A nanobody against a rhizobial mobile element protein

The starting design is a nanobody that rests its CDR2 and CDR3 loops on a largely helical surface of its target, a mobile element protein from the Sinorhizobium/Ensifer group. All complexes here are modelled, and all outcomes are predictions drawn from them rather than measurements.

Starting design: EVQLVESGGGLVQAGGSLRLFCAASGFTLDNARVAWLRQAPGKRREWVADIFVFDLTNYADSVKDRFTISRDNAKNTVSLQMNSLKPEDTAIYFCARPGSPIKIPPIFRESDADYWGQGTQVTVSS

Target: MKSERVWSCDPIGPDELKMIEKIFRKELQVRALPLKSEEAHVLAAKLIEAYQSGIRDTTGLAAAAKRC

This is the structural model for those sequences.
Amino acid sequence: MKSERVWSCDPIGPDELKMIEKIFRKELQVRALPLKSEEAHVLAAKLIEAYQSGIRDTTGLAAAAKRC
Amino acid sequence: EVQLVESGGGLVQAGGSLRLFCAASGFTLDNARVAWLRQAPGKRREWVADIFVFDLTNYADSVKDRFTISRDNAKNTVSLQMNSLKPEDTAIYFCARPGSPIKIPPIFRESDADYWGQGTQVTVSS
């Protein structure tokens, strides 16, 4: 059970959320995806997962966004 | 202690409006996924709406364009504005959130919830 605590859904700080949100919204614009689409929800979830897995830099998160 | 508490229910005439609130204590709702579900008499609990980060929202077809879910992180609350209410909206309304570290798919299901409120009754008379 010890390894599960490393991956708890700990709060992401407000500055970090804003950074992730910018990447998210830019990718929606690039793909012409509506905010109220299943694809947008999947993208947001994947970005949060990438961040929580250890990807902290803008370049890495943008790359994760493009792969989905 | 981790708690979710619903409020704002009541009796309203068809076509009326109500606003429900879900207040969290013992944890913050900042980036949590929060859902509203409802249970009508004699029926299974059904998903109504949910909210995630970046104001991503999703609604059941039966409530789309009539209900609006929103989050107030400063007050640590989620609310559900219910307009154009119909008798079939009569139910106990629950707020819920997952406790899992694994991300929930875009469609929220009852089995995804780990924390529940006690519910608030909404009764819409014809």

Numbering is sequential along each chain, and residues belong to the nanobody unless labelled as the target's. In CDR2, Phe54 lies against target Ile20, Glu21, Phe24 and Ala44, with a backbone hydrogen bond to target Arg25. Phe52 meets target Ala45, Leu56 covers target Phe24, Leu35 and His41, and Asn58 touches the same histidine. In CDR3, Pro101 rests on target Trp7, and Pro106 on target Glu38 and Val42. Each mutant is built on, and compared with, the best design so far, called the reference.

The first mutant has glutamate in place of Phe52, threonine in place of Lys103 and leucine in place of Ile104, and predicted binding is improved. The nanobody shifts, and position 52 trades packing against target Ala45 for a hydrogen bond to target His41. Two previously idle positions engage: Thr103 makes a backbone hydrogen bond to that histidine, and Leu104 covers target His41, Val42 and Ala45. Their contributions cannot be separated, and all three mutations are carried forward.

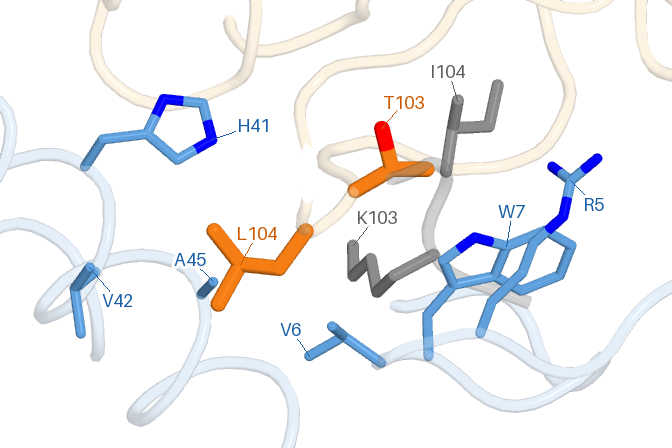
Threonine in place of Lys103 and leucine in place of Ile104 near target His41, Val42 and Ala45, with old side chains gray (overlaid on the new pose), new ones orange and target residues blue. Throughout, dashed lines are the polar contacts of just the one model drawn; the text counts only contacts that most of the models share.

Phenylalanine in place of Leu56 weakens the modelled interaction. The ring reaches target Phe24 and Ala44 but leaves target Leu35, and the backbone hydrogen bonds of Phe54 and Thr103 disappear. Its bulk probably pushes the loops out of register.

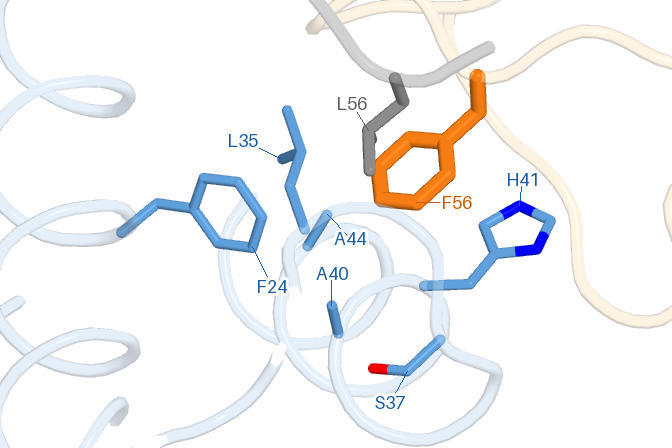
Phenylalanine in place of Leu56, among target Phe24, Leu35, Ala40 and His41.

Leucine in place of Pro101 is predicted to be beneficial and joins the reference. Proline only grazes target Ile48, while leucine brushes target Leu17 as well. Extra hydrophobic reach may help, though such faint contacts explain little.

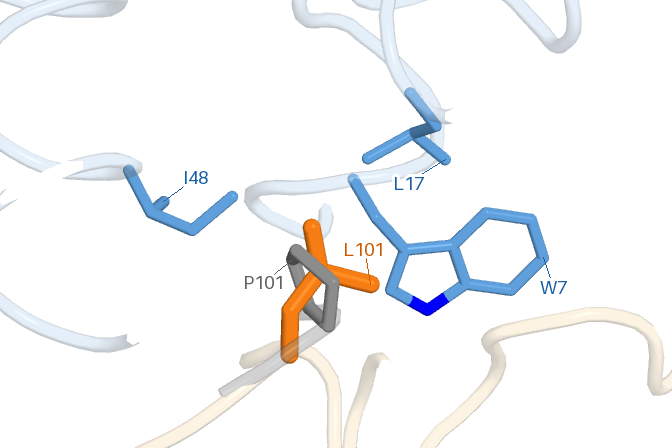
Leucine in place of Pro101, with target Trp7, Leu17 and Ile48.

With lysine in place of Gly99, isoleucine in place of Thr103 and threonine in place of Asp114, predicted binding is reduced. Position 114 loses its salt bridge to target Arg5, and none of the new residues finds a steady partner. In the shifted pose, neither position 52 nor 103 hydrogen-bonds to target His41, a plausible cost.

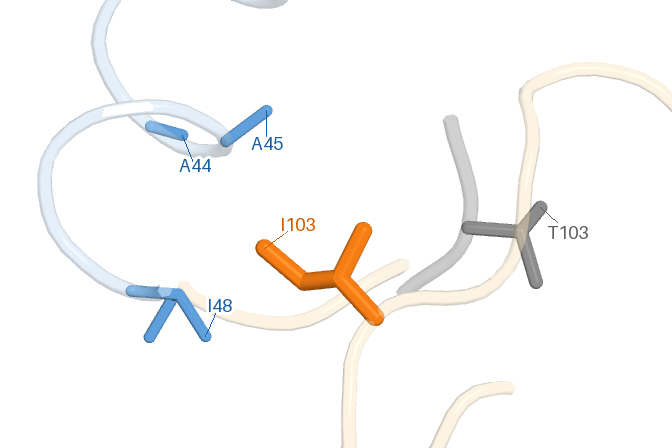
Isoleucine in place of Thr103 near target Ala44, Ala45 and Ile48, with the old binder overlaid on the new pose.

Lysine in place of Glu52, glycine in place of Ser100 and isoleucine in place of Leu104 are together expected to hurt. Isoleucine still covers target Val42 and Ala45, but Lys52 merely leans on target His41, and Thr103 loses its bond there too. A new backbone bond from Thr57 to that histidine apparently does not compensate.

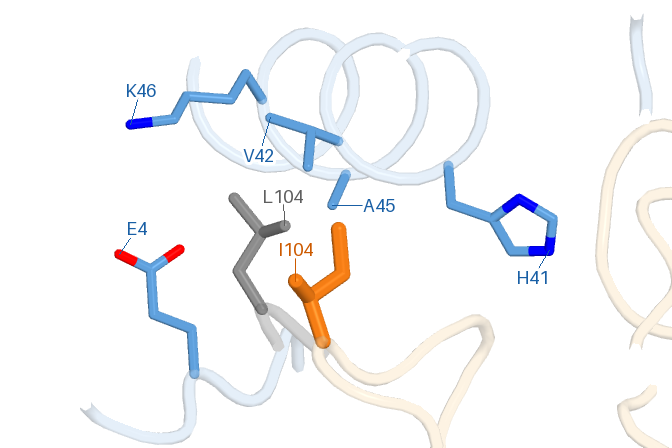
Isoleucine in place of Leu104, beside target His41, Val42 and Ala45.

Asparagine in place of Ser100 is inferior by the score. Neither residue steadily touches the target, so the effect looks indirect. The pose moves, Glu52 loses its hydrogen bond, and Ile102 slides from target His41 and Ala44 to target Ile12 and Leu17.

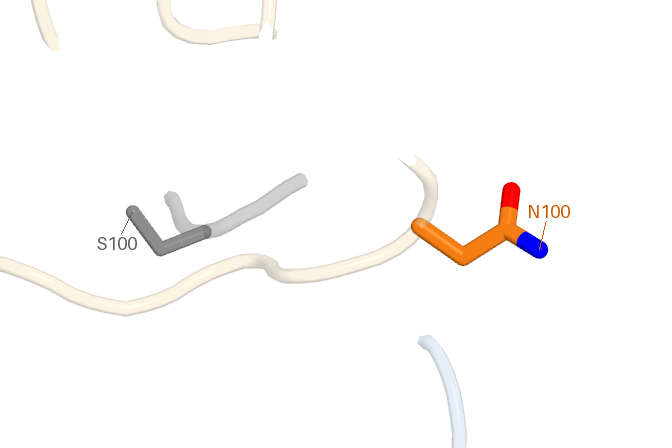
Asparagine in place of Ser100, with the old binder overlaid on the new pose and no target residue near enough to draw.

The modelled interaction gets weaker with glycine in place of Asp55, asparagine in place of Ser100 and lysine in place of Asp114. Reversing the charge at 114 removes the salt bridge to target Arg5. Glu52 and Ile102 also let go of target His41, as they do with Asn100 alone, although Asn58 gains a hydrogen bond to it.

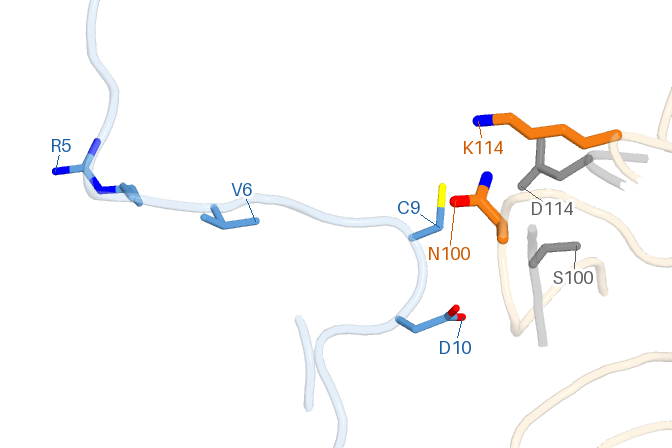
Lysine in place of Asp114 and asparagine in place of Ser100, with target Arg5, Val6, Cys9 and Asp10.

Arginine in place of Phe54 is predicted to be strongly deleterious. The mutant cannot be placed reliably, so its contacts are unknown. Phenylalanine fills a mostly hydrophobic patch including target Ile20, Phe24, Ala44 and Ile48, which probably suits a charged group poorly.

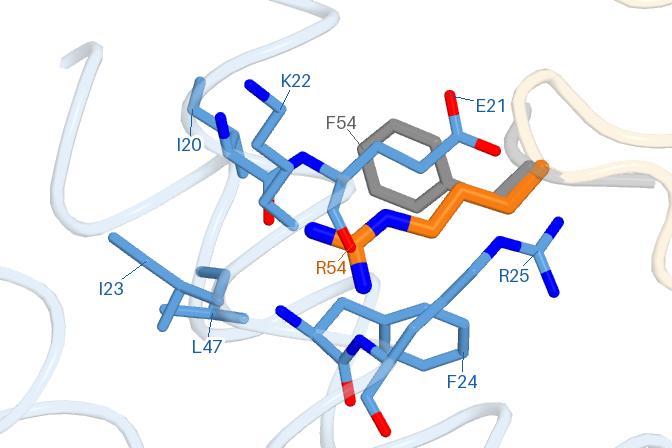
Arginine in place of Phe54, laid onto the earlier pose near target Ile20, Glu21, Phe24 and Arg25.

Glycine in place of Asp55, now alone, reduces predicted binding. Aspartate lightly touches target Arg25 and Leu35, and glycine keeps only the latter contact. Losing a negative charge near arginine, or loosening the loop, could be responsible.

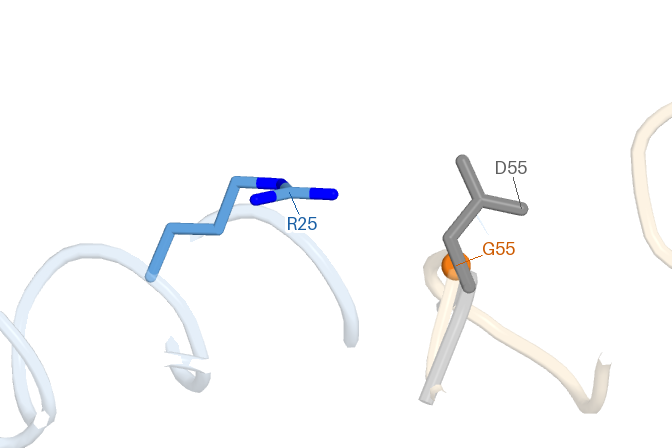
Glycine in place of Asp55, next to target Arg25.

A mutant with methionine in place of Pro98, asparagine in place of Ser100 and lysine in place of Asp114 is superior by the score and becomes the reference. None of the new residues holds a steady target contact. The salt bridge to target Arg5 goes, while Asp55 forms one with target Arg25. Since Asn100 and Lys114 also appear in a losing mutant, Met98 may reshape the loop favorably, but it is never tested alone.

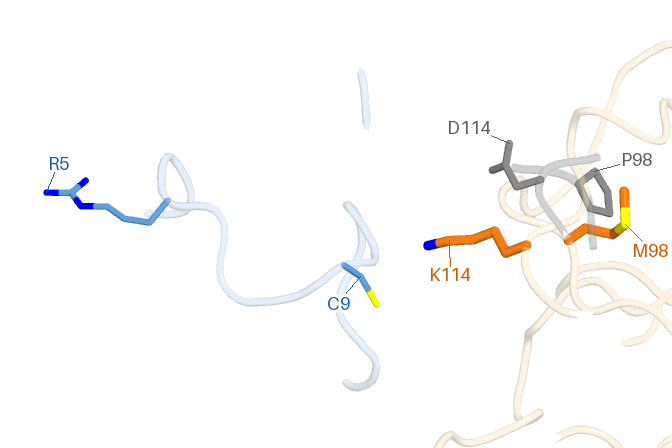
Lysine in place of Asp114 and methionine in place of Pro98, with target Arg5 and Cys9.

Arginine in place of Phe54, phenylalanine in place of Leu56 and tryptophan in place of Leu104 make the modelled interaction much weaker. Three hydrophobic packing residues change at once, and no dependable pose emerges. The first two mutations are already unfavorable singly, so tryptophan's own effect is unknown.

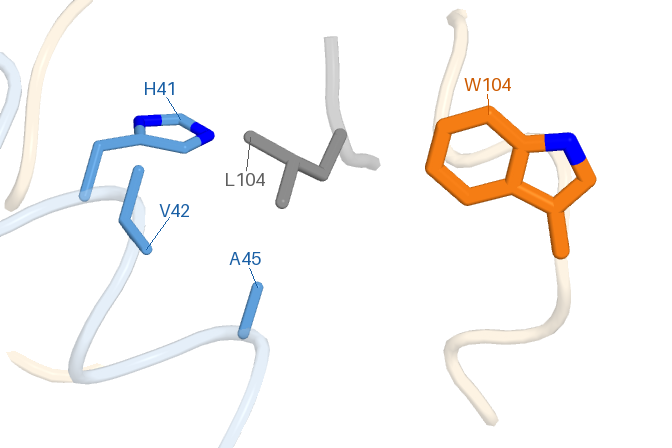
Tryptophan in place of Leu104, laid onto the earlier pose by target His41, Val42 and Ala45.

Histidine in place of Leu56 is expected to hurt badly. It keeps contact with target His41 but gives up target Leu35 and Ala40. Phenylalanine also loses target Leu35, suggesting that this site prefers a branched aliphatic chain to a ring, especially a polar one.

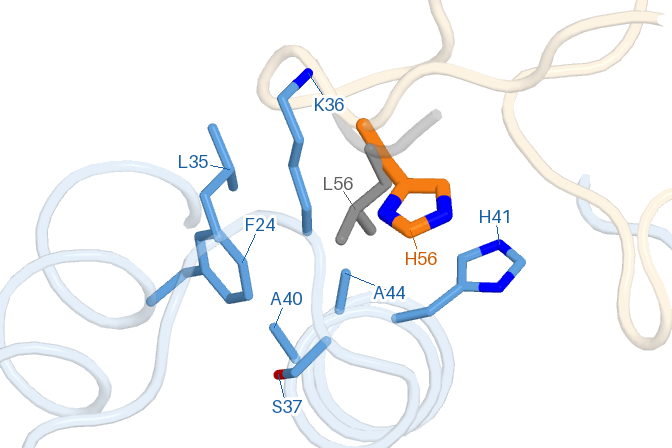
Histidine in place of Leu56, among target Leu35, Ala40 and His41.

With tyrosine in place of Asp55, methionine in place of Pro106 and glycine in place of Lys114, predicted binding is greatly reduced. Uncharged tyrosine cannot keep the salt bridge to target Arg25, and methionine loses proline's contact with target His41. In CDR1, the reference's salt bridge from Asp30 to target Lys18 and hydrogen bond from Asn31 to target Glu21 also break, so the damage seems widely spread.

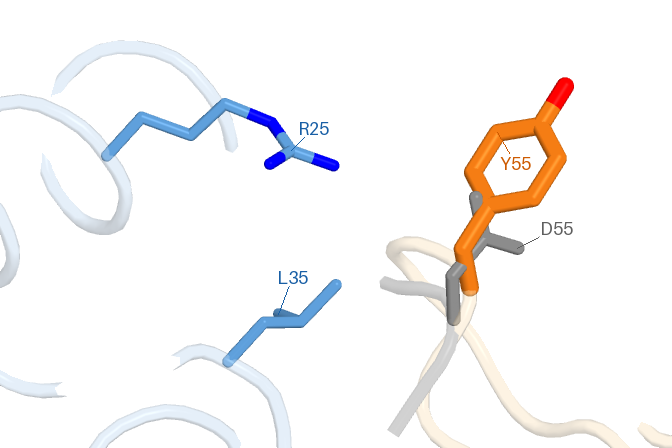
Tyrosine in place of Asp55, with target Arg25 and Leu35.

Tyrosine in place of Phe54, phenylalanine in place of Leu101 and glutamine in place of Leu104 give a mutant far inferior by the score. Its pose is too uncertain to read. Polar groups may be unwelcome in the Phe54 patch and over target Val42 and Ala45, or the ring at 101 may crowd target Ile48.

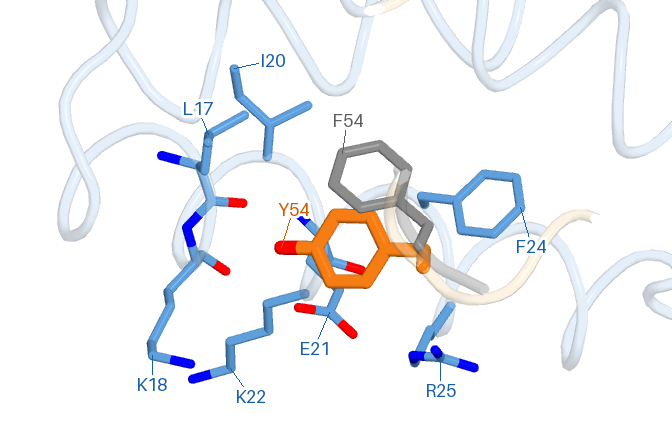
Tyrosine in place of Phe54, laid onto the earlier pose near target Ile20, Glu21 and Phe24.

Asparagine in place of Asp30, with arginine in place of both Glu52 and Pro106, is predicted to be highly deleterious. Arg106 gains a salt bridge to target Glu38, but the nanobody shifts and loses its bridges to target Lys18 and Arg25, along with the hydrogen bonds from positions 31, 52 and 103. The new ion pair appears a poor trade for that network.

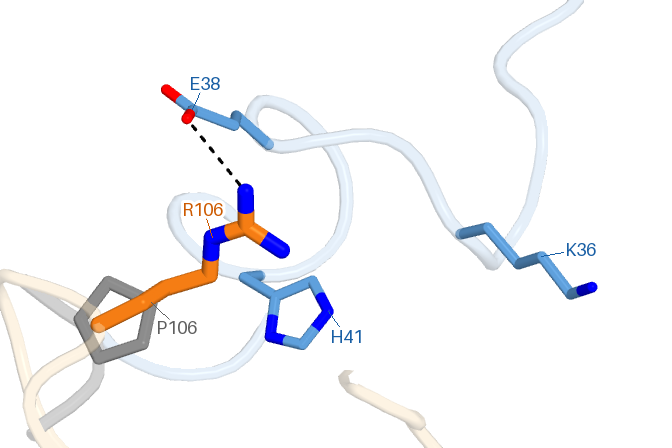
Arginine in place of Pro106, with target Lys36, Glu38 and His41.

Combining tyrosine in place of Phe54, threonine in place of Asp55 and leucine in place of Asn58 sharply weakens the modelled interaction. No trustworthy pose results, though threonine lacks the charge to pair with target Arg25. Both mutants carrying Tyr54 fare badly, which casts suspicion on its hydroxyl without isolating it.

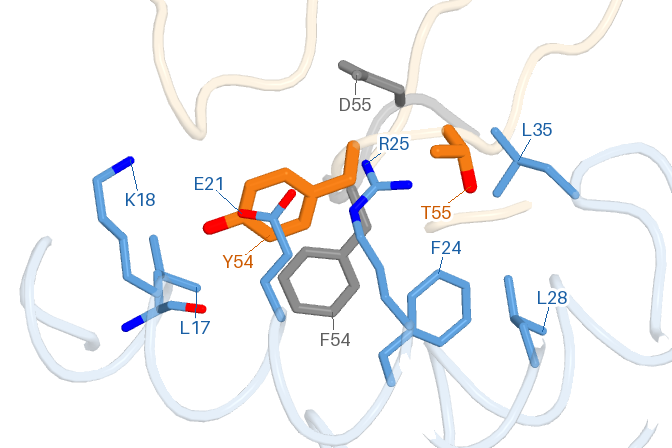
Tyrosine in place of Phe54 and threonine in place of Asp55, laid onto the earlier pose near target Phe24, Arg25 and Leu35.

Glutamate in place of Asp30, tyrosine in place of Glu52 and threonine in place of Asn58 leave predicted binding essentially unchanged, and the reference stays. The salt bridges to target Lys18 and Arg25 lapse, and Tyr52 lies against target His41 without glutamate's hydrogen bond. Added packing may compensate, as Phe54, Leu56 and Ile102 reach target Leu17, Phe24 and Ile48, respectively.

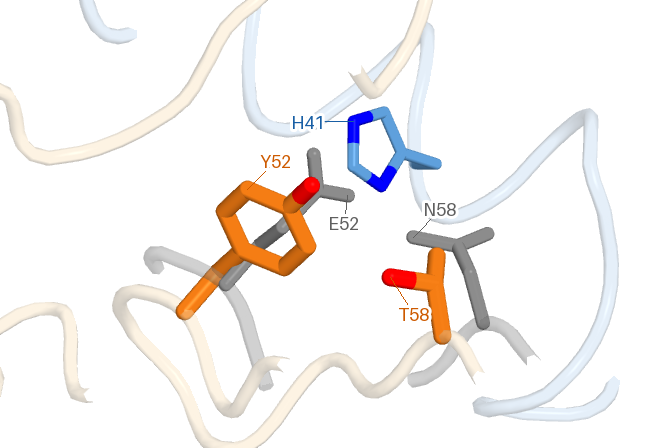
Tyrosine in place of Glu52 and threonine in place of Asn58, beside target His41.

The best design overall is the tenth mutant, which differs from the start by carrying Glu52, Met98, Asn100, Leu101, Thr103, Leu104 and Lys114. Its predicted binding is greatly improved over the start, and its interface is modelled with confidence.

Final design: EVQLVESGGGLVQAGGSLRLFCAASGFTLDNARVAWLRQAPGKRREWVADIEVFDLTNYADSVKDRFTISRDNAKNTVSLQMNSLKPEDTAIYFCARMGNLITLPPIFRESDAKYWGQGTQVTVSS

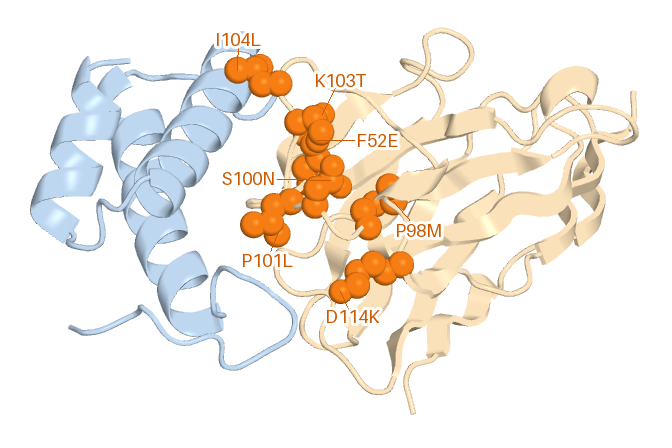
The final complex, with the target pale blue, the nanobody pale orange and side chains that differ from the start as orange spheres.

The predictions favor a hydrophobic center: phenylalanine at 54 against target Ile20, Phe24, Ala44 and Ile48, and leucine at 56 against target Leu35 and Ala40. Aliphatic side chains at 101, 102 and 104 extend this cover along the target helix from His41 to Ile48. Target His41 is a hub, hydrogen-bonded by Glu52 and the Thr103 backbone and flanked by Leu56, Ile102 and Pro106.

Around that center, they favor aspartates at 30 and 55 facing target Lys18 and Arg25, and asparagine at 31 facing target Glu21, although extra packing may replace some polar links. They disfavor arginine and possibly tyrosine at 54, rings at 56 and glycine at 55. Positive charge at 52 also looks worth avoiding, though it appears only alongside other mutations.